# Reading an antibody interface on NIF3, one replacement at a time

An isoleucine on a helix gives this target site its most distinctive feature: a greasy foothold on a surface that also carries charged side chains. The target is the NGG1p interacting factor NIF3 from the Cyanobacteriota/Melainabacteria group, possibly a single domain of it. Around the helix lie strand segments rich in glycine and a second helix bearing a lysine. The binder is an antibody Fv, with heavy and light chains. Structures and outcomes alike were computed by a model that judged each interface; nothing was measured.

Target sequence: MTKQRNYKLVVFVPQSHLELVRIALCKAGAGQIGKKYDNCTFMSPGIGTFQPLKGVKPFLGRQGKIERVGEARLETIVPANKIKKIIAAMKKVHPYEEAAYDVYKLENY

Starting antibody: VH: QVQLQQSGAELVRPGTSVKMSCKAAGYFFAAYSMGWIKQRPGHGLEWIGDINAASGKTNYNEKFKVKATLTADTSSVTAYMQLSSLTSEDSAIYYCTRKLFRFNEYWGQGTLVTVSA VL: DIVMTQSPSSLAMSVGQKVTLSCKSSQSLKLPEVDLDALAWYQQKPGQSPKMLVYFASNRHSGVPDRFIGSGSGTDFTLTISSVQAEDLADYFCQQGGKTPSTFGAGTKLELK

In silico complex, binder last:
């Protein structure tokens, strides 16, 4: 009997859309722990940084200048067999065309 | 403990301008958009616009695009709305709100504007 | 603009009664990429600013008592107060967030019988 492989999904999202993105992730299957708990997420406020490069017409800030934006780090556990569906659901509701997110493979202990 | 403290009531003459403030506390101001809502007896509630506190980007209801100007100052943790060319139709209570999606999660106590000749 | 129609305009009730408030939109409020409806409910007590009760049609905002139940989808929405308390006397407004400009219903006044 093989254990279900899980990922940690981390999404950076403006607070205005945090609840919408959280709901979309969980409806798609994120945040389930052992069939006993649902909607399991962690959220923390923070400041993201970025620097638009040469040839980019940034929506925010100036080309070549480091920008700072307030956002939330939203993270949750995701079954490996649902990761693509969950990322797609997140992207559909994320306010940015290029959403910042990371996927981490989790060990089973 | 989100708090939105609005400036006091204004009694002003037609044709002038008024600028009201909304000082935020209890949350990371730069991470949110601030909305503005007009409430007038018999006319209900109307969305005026919102401003992203970090970027200064605004979205206006077309009805208010010429009337209202929204600004925000992250260093003073305060959002502002200026109403120009005041008429009796502008007499109302004006609320600032912290946005959740396109909804209004937390509301200030309101600023009463009375336009009188 | 999406027109929001609330009914009844006013309602008198006794403590402990179940109350159902209606909100109808002129267009669907369903968000096309998710199974959520862009509707919120607010309570406004006399002399106070509005307070959010429900968002995305059925999600209770933090600290809102369990007796407040939002339901419905598409164009037809309800706010149910399962057992009305004296402190629930207020105006109730719905708001759509599905299409700009965001618009509100005219409200329902809930009064003590």
């Amino acid at each position: 009997m093989t254990k279900q492989r899980n990922y940690k999904l981390v999404v950076f999202v403006p607070q205005s859309h945090l609840e919408l993105v959280r709901i979309a992730l969980c409806k798609a299957g994120a945040g389930q722990i052992g069939k006993k708990y649902d909607n399991c997420t962690f959220m923390s406020p923070g400041i993201g940084t970025f620097q638009p490069l040469k040839g980019v017409k940034p929506f925010l800030g100036r080309q070549g200048k480091i920008e700072r934006v307030g956002e939330a780090r939203l993270e949750t556990i995701v079954p490996a067999n649902k990761i693509k569906k969950i990322i797609a659901a997140m992207k559909k509701v994320h306010p940015y065309e290029e959403a910042a997110y990371d996927v981490y493979k989790l060990e089973n202990y | 403990q989100v708090q939105l403290q609005q400036s006091g009531a204004e009694l002003v003459r037609p044709g002038t301008s008024v600028k009201m403030s909304c000082k935020a506390a209890g949350y990371f101001f730069a991470a949110y958009s601030m909305g503005w809502i007009k409430q007038r007896p018999g006319h209900g509630l109307e969305w005026i616009g919102d401003i992203n506190a970090a970027s200064g980007k605004t979205n206006y209801n077309e009805k208010f695009k010429v009337k209202a100007t929204l600004t925000a100052d992250t260093s003073s943790v305060t959002a502002y709305m200026q109403l120009s060319s005041l008429t009796s139709e502008d007499s109302a209570i004006y609320y600032c709100t912290r946005k959740l999606f396109r909804f209004n999660e937390y509301w200030g106590q309101g600023t009463l504007v009375t336009v009188s000749a | 603009d999406i027109v929001m129609t609330q009914s009844p305009s006013s309602l008198a009730m006794s403590v402990g009664q179940k109350v159902t408030l209606s909100c109808k939109s002129s267009q669907s409020l369903k968000l096309p990429e998710v199974d959520l409806d862009a509707l919120a409910w607010y309570q406004q007590k006399p002399g106070q600013s509005p307070k959010m009760l429900v968002y995305f049609a059925s999600n209770r905002h933090s600290g809102v008592p369990d007796r407040f139940i939002g339901s419905g989808s598409g164009t037809d929405f309800t706010l149910t107060i399962s057992s009305v308390q004296a402190e629930d006397l207020a105006d109730y407004f719905c708001q759509q967030g599905g299409k700009t400009p965001s618009t509100f219903g005219a409200g329902t006044k809930l009064e003590l019988k």

Antibody residues carry the prefix H: or L: for their chain, and residues without a prefix belong to the target. Numbers run sequentially along each chain. The isoleucine is I23, and in the starting design L:L36 and L:F56 both rested on it. Each variant below was compared with the template, meaning the best design so far.

## CDR-H1 and CDR-H3 against the strand and loop

The first variant carried H:F28Q, in CDR-H1. The original phenylalanine lay against G46 and I47, an apolar stretch of strand. The replacement brought a large predicted loss, so the starting design remained the template. The model found no position for the glutamine that it could trust. A likely reason is that a polar amide suits this patch less well than an aromatic ring.

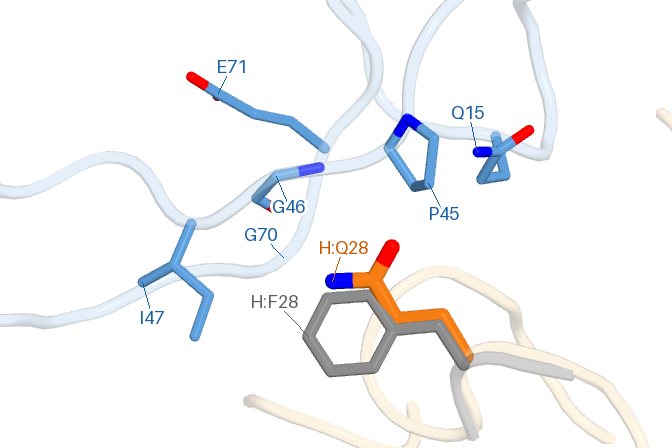
H:F28Q, with the old side chain in gray, the new one in orange and target residues including P45, G46, I47 and G70 in blue; the variant is laid onto the earlier design's pose. Each close-up shows one of several predicted models, with close polar atoms joined by dashes; the text follows the consensus of the predictions, so the two can differ.

H:F101T changed the tip of CDR-H3. There the phenylalanine's backbone hydrogen-bonded with the backbone of S16, while its side chain lay against H17 and L20. The variant ranked lower than the template, which was kept. The threonine's placement was uncertain, and neither of the old contacts could be confirmed. Threonine is smaller and more polar than phenylalanine, so it probably offered less apolar surface to L20.

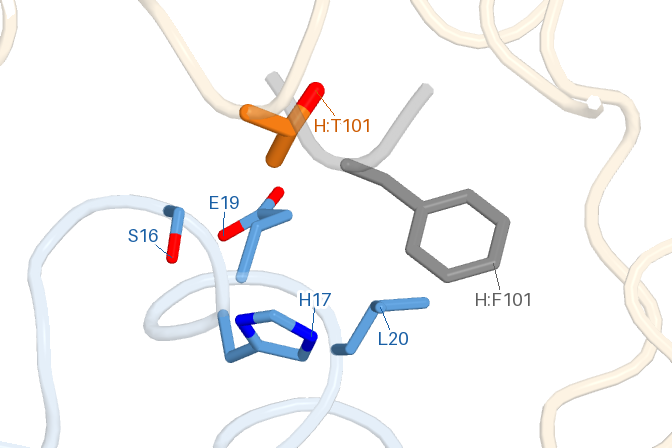
H:F101T beside S16, H17, E19 and L20 of the target.

## CDR-L1 over the first helix

L:L36 sits in CDR-L1, and its side chain rested on I23. The variant L:L36F put a phenylalanine there, keeping the position apolar but making it bulkier. The predicted effect was strongly negative, and the template did not change. The ring had no reliable placement. Perhaps the space above the helix, sized for leucine, did not accommodate it.

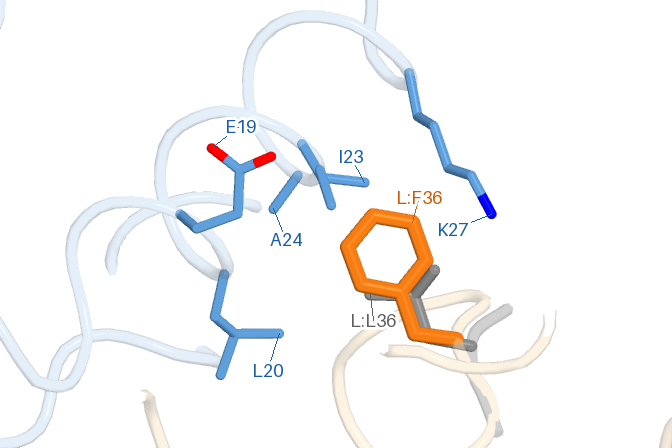
L:L36F near E19, L20, I23, A24 and K27, with the variant laid onto the earlier design's pose.

L:L36S went the other way in size, exchanging the same I23-contacting leucine for a small, polar serine. This variant also ranked far lower, leaving the template in place. Again the model was unsure of the new side chain's position. Serine has little apolar surface to set against isoleucine, which may account for the loss. Read together, the two variants suggest that both greasiness and size matter at L:36.

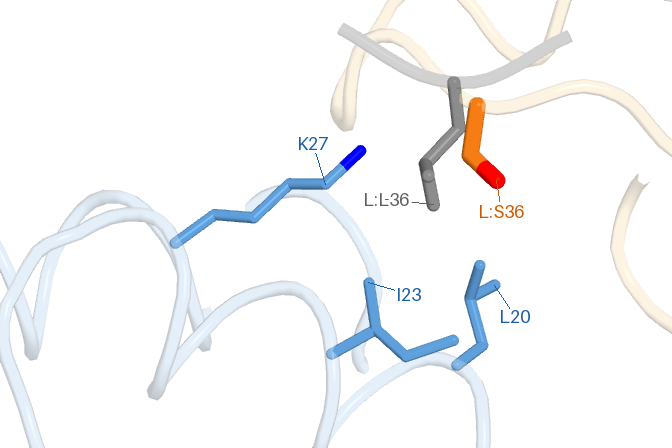
L:L36S facing L20, I23 and K27.

## CDR-H1 beside the glycine strand

H:A31V added a little bulk in CDR-H1, where the alanine had touched G70. The predicted effect was neutral, with no clear change in rank, and the template stayed as it was. The valine now lay against P45 and E71, but the backbone hydrogen bond between H:F101 and S16 disappeared. The new contact and the lost bond may have roughly offset each other.

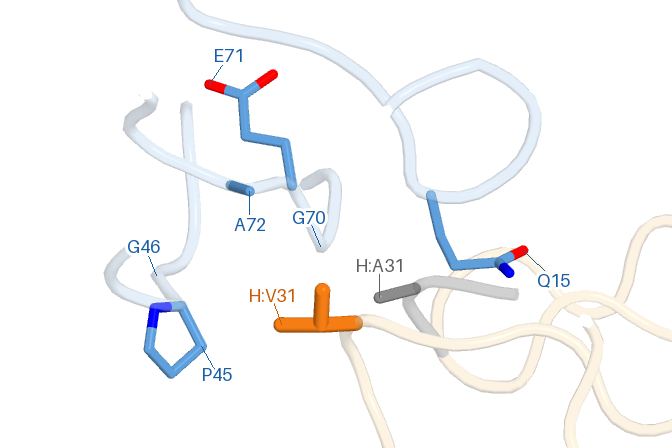
H:A31V among Q15, P45, G46, G70, E71 and A72.

The next variant returned to H:F28, still resting on G46 and I47 in the template, and replaced it with aspartate: H:F28D. A large predicted loss followed, and the variant was set aside. The aspartate could not be placed with confidence. Putting a negative charge where a ring had met apolar surface is probably unfavorable, since charged groups prefer water.

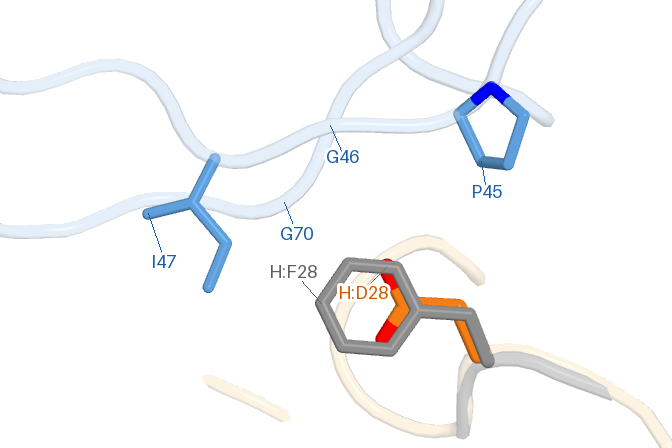
H:F28D over P45, G46, I47 and G70, with the variant laid onto the earlier design's pose.

Would the opposite charge fare differently? H:F28R placed a long, positively charged arginine at the same spot, in place of the phenylalanine on G46 and I47. It too ranked far lower, and the template was retained. Its side chain was likewise left without a dependable position. Since glutamine, aspartate and arginine all did badly here, the likely common problem is polarity rather than the sign of the charge.

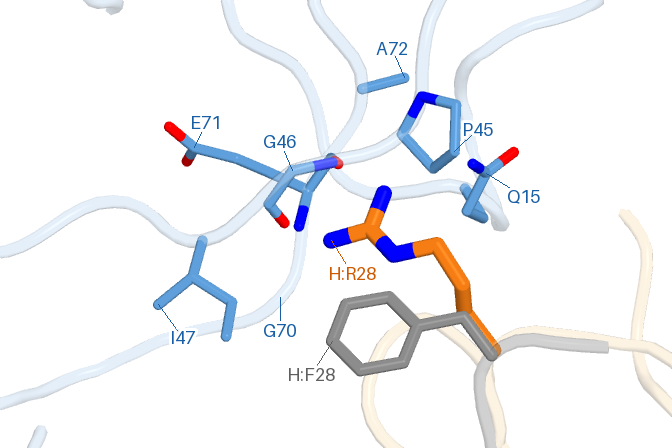
H:F28R near target residues including P45, G46, I47 and E71, with the variant laid onto the earlier design's pose.

## The framework tyrosine and E19

L:Y55 belongs to the light-chain framework, yet it reached the target, hydrogen-bonding to E19 and lying against it. L:Y55F removed only the hydroxyl group and kept the ring. The predicted effect was strongly negative, so the template held. The phenylalanine had no confidently modelled contact. Without a hydroxyl its side chain cannot form a hydrogen bond to the glutamate, and that is the probable cost.

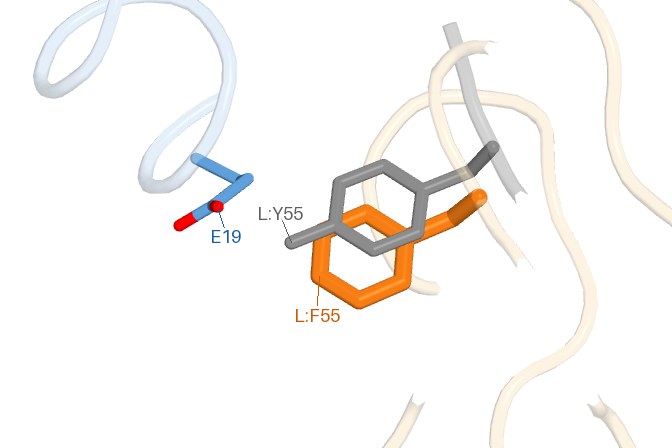
L:Y55F beside E19 of the target.

A double variant then combined H:F28L + L:Y55F. In the template, H:F28 covered G46 and I47, and L:Y55 held E19 by its hydrogen bond and close contact. The pair ranked lower, though the predicted loss was smaller than for L:Y55F alone, and the template was unchanged. Neither new side chain was placed with confidence. The missing hydroxyl again offers a plausible reason, but leucine's own effect at H:28 cannot be read from a pair.

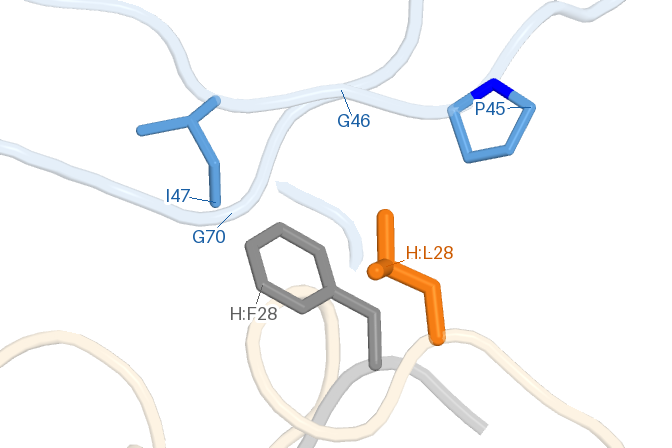
H:F28L, one of the pair's two replacements, near P45, G46, I47 and G70.

## CDR-L2 and CDR-L1 along the helices

L:N59Y altered CDR-L2, where the asparagine had only grazed I23. The result was a predicted gain, and this variant became the new template. The tyrosine settled against I23, joining L:L36 and L:F56 around that residue. An aromatic ring offers far more surface to an isoleucine than a short polar side chain does, which fits the improvement.

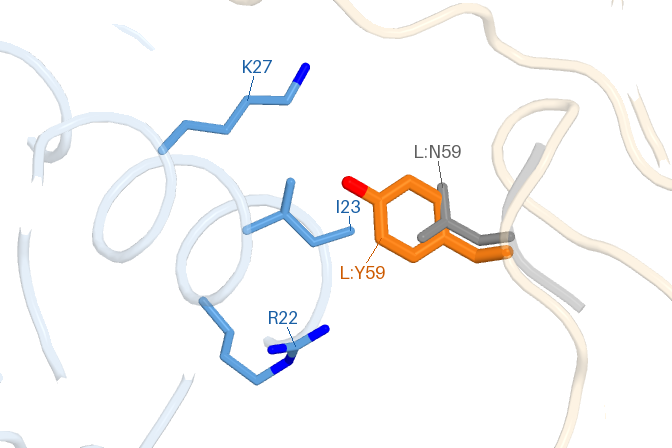
L:N59Y near R22, I23 and K27.

From this template came H:A30K + L:Y59L. H:A30, in CDR-H1, had made only slight contact with I47 and G70, while L:Y59 lay against I23. The variant ranked far lower, and the tyrosine-bearing template was kept. The model could place neither the lysine nor the leucine reliably. A charge beside I47 or the loss of the ring over I23 could each have hurt; the pair does not separate them.

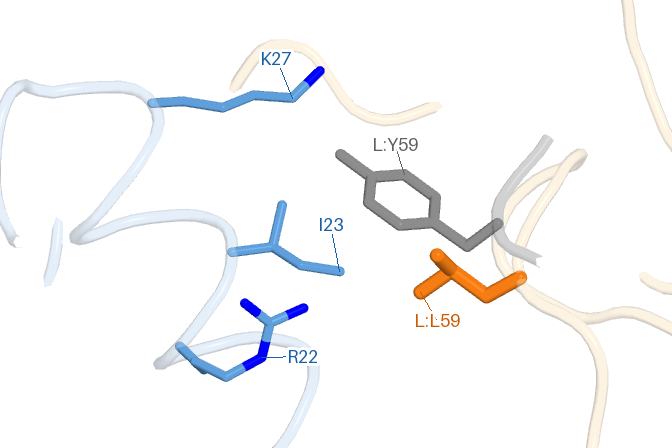
L:Y59L, one of the pair's two replacements, near R22, I23 and K27.

L:E33P + L:L36Y changed two positions in CDR-L1. The glutamate had lain against K92 on the second helix, and the leucine against I23 on the first. The predicted loss was large, and the template stood. Both new side chains lacked a trustworthy position. Proline has no charge to offer K92, and tyrosine is bulkier than leucine, so either change might be to blame. The second would agree with what L:L36F showed.

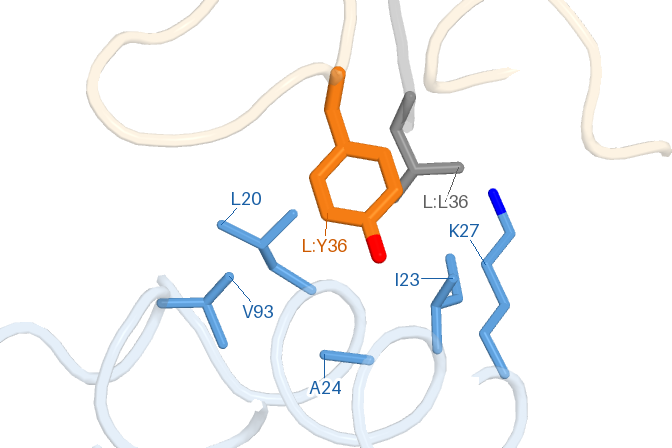
L:L36Y, one of the pair's two replacements, near L20, I23, A24, K27 and V93.

## The heavy-chain loops and the acidic light-chain position

The next variant joined H:N52Q + L:E33D. H:N52, in CDR-H2, had no lasting contact with the target, while L:E33 still faced K92. Together the replacements ranked higher, and the variant became the template. The glutamine just brushed V69 and G70, and the aspartate kept its place against K92. Elsewhere, H:K57 gained contact with L60, while L:V34 lost A24. Aspartate preserves the negative charge opposite a lysine, which probably helped maintain that contact, but the gain belongs to the pair.

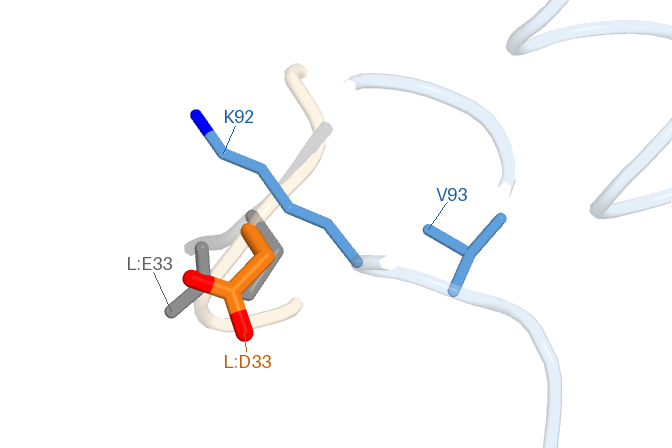
L:E33D, one of the pair's two replacements, near K92 and V93.

H:F101H + L:Y59F followed. In this template H:F101 kept its backbone hydrogen bond with S16 and lay against H17 and L20, while L:Y59 covered I23. The predicted effect was strongly negative, so the template was not replaced. The histidine retained the backbone bond but lost the side-chain contacts; the phenylalanine still covered I23. H:K57 also let go of L60. Histidine's more polar ring may suit L20 less well, although the pair leaves the blame undivided.

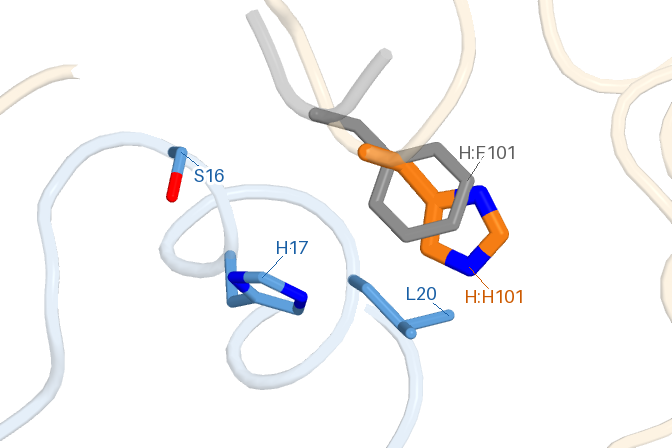
H:F101H, one of the pair's two replacements, near S16, H17 and L20.

H:A31V + H:S55N worked on CDR-H1 and CDR-H2. H:A31 now only skimmed a group of residues from Q15 to E71, and H:S55 scarcely met R68. The variant brought a predicted gain and was carried forward as the template. Valine lay against Q15, P45, G46 and G70, the asparagine side chain hydrogen-bonded to the backbone of R68, and H:A54 reached V69. In exchange, H:F28 left G46 and I47, and H:F101 lost its backbone bond with S16. The larger valine and the new hydrogen bond may together have outweighed those losses. Valine alone had been neutral in the starting design, a hint, not proof, that asparagine contributed.

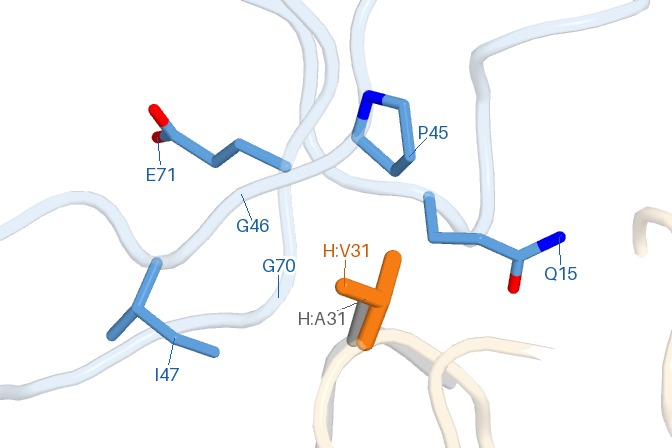
H:A31V, one of the pair's two replacements, near target residues including Q15, P45, G46 and G70.

H:F101Y + L:L36I was built on that template, in which H:F101 just met S16 and L20 and L:L36 rested on I23. The predicted effect was neutral, and the template stayed. The tyrosine regained the backbone bond with S16 and touched H17 and L20. The isoleucine spread over L20, I23, A24 and K27, and L:L31 reached L20. These added contacts do not explain the lack of a gain. Both replacements do resemble the originals, one aromatic and the other similar in size and greasiness, which may be why nothing was clearly lost.

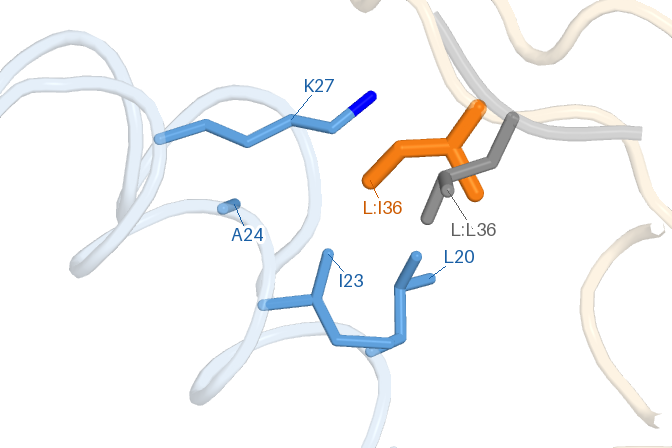
L:L36I, one of the pair's two replacements, near L20, I23, A24 and K27.

The best design overall therefore carried H:A31V, H:N52Q, H:S55N, L:E33D and L:N59Y. It ranked far higher than the starting design, with moderate confidence in its predicted interface.

Final antibody: VH: QVQLQQSGAELVRPGTSVKMSCKAAGYFFAVYSMGWIKQRPGHGLEWIGDIQAANGKTNYNEKFKVKATLTADTSSVTAYMQLSSLTSEDSAIYYCTRKLFRFNEYWGQGTLVTVSA VL: DIVMTQSPSSLAMSVGQKVTLSCKSSQSLKLPDVDLDALAWYQQKPGQSPKMLVYFASYRHSGVPDRFIGSGSGTDFTLTISSVQAEDLADYFCQQGGKTPSTFGAGTKLELK

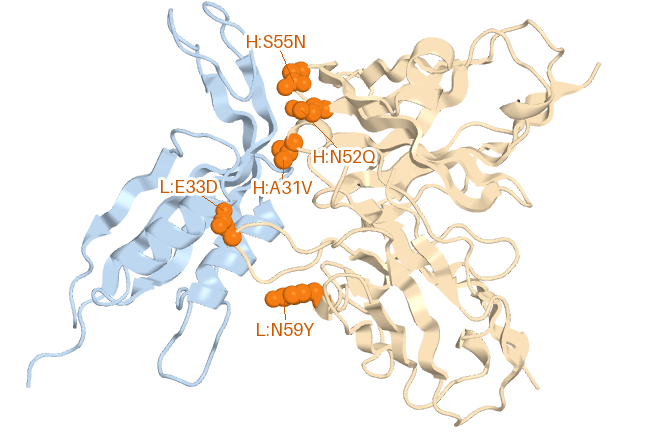
The whole final complex, with the target in pale blue, the binder in pale orange and the side chains changed from the start as orange spheres.

## What this target wants from a binder

The predictions favor an apolar cluster around I23. At L:36 they prefer a leucine-sized aliphatic side chain: serine and phenylalanine each fared badly alone, and tyrosine did so within a pair, while isoleucine was tolerated within another. At L:59, tyrosine was better than asparagine. Leucine and phenylalanine there appeared only in losing pairs, so their own effects remain open.

At L:55, E19 calls for a tyrosine that can hydrogen-bond; removing the hydroxyl was costly in the model. Opposite K92, an acidic residue at L:33 is the reasonable choice. Aspartate belonged to a winning pair and proline to a losing one, though neither was tested alone.

On the heavy chain, H:28 favors phenylalanine, which ended up against P45. Polar or charged side chains there are best avoided, and leucine remains unresolved. H:31 accepts valine beside the glycines, and asparagine at H:55 can reach the backbone of R68, but their joint gain cannot be divided. H:101 seems to want an aromatic side chain: threonine lost rank, tyrosine was tolerated in a pair, and histidine's part in its pair's loss is uncertain.

The broader lesson is to match apolar surface with apolar side chains of the right size, and to answer E19 and K92 with suitable polar or charged partners. A longer list of contacts did not always bring a better predicted rank.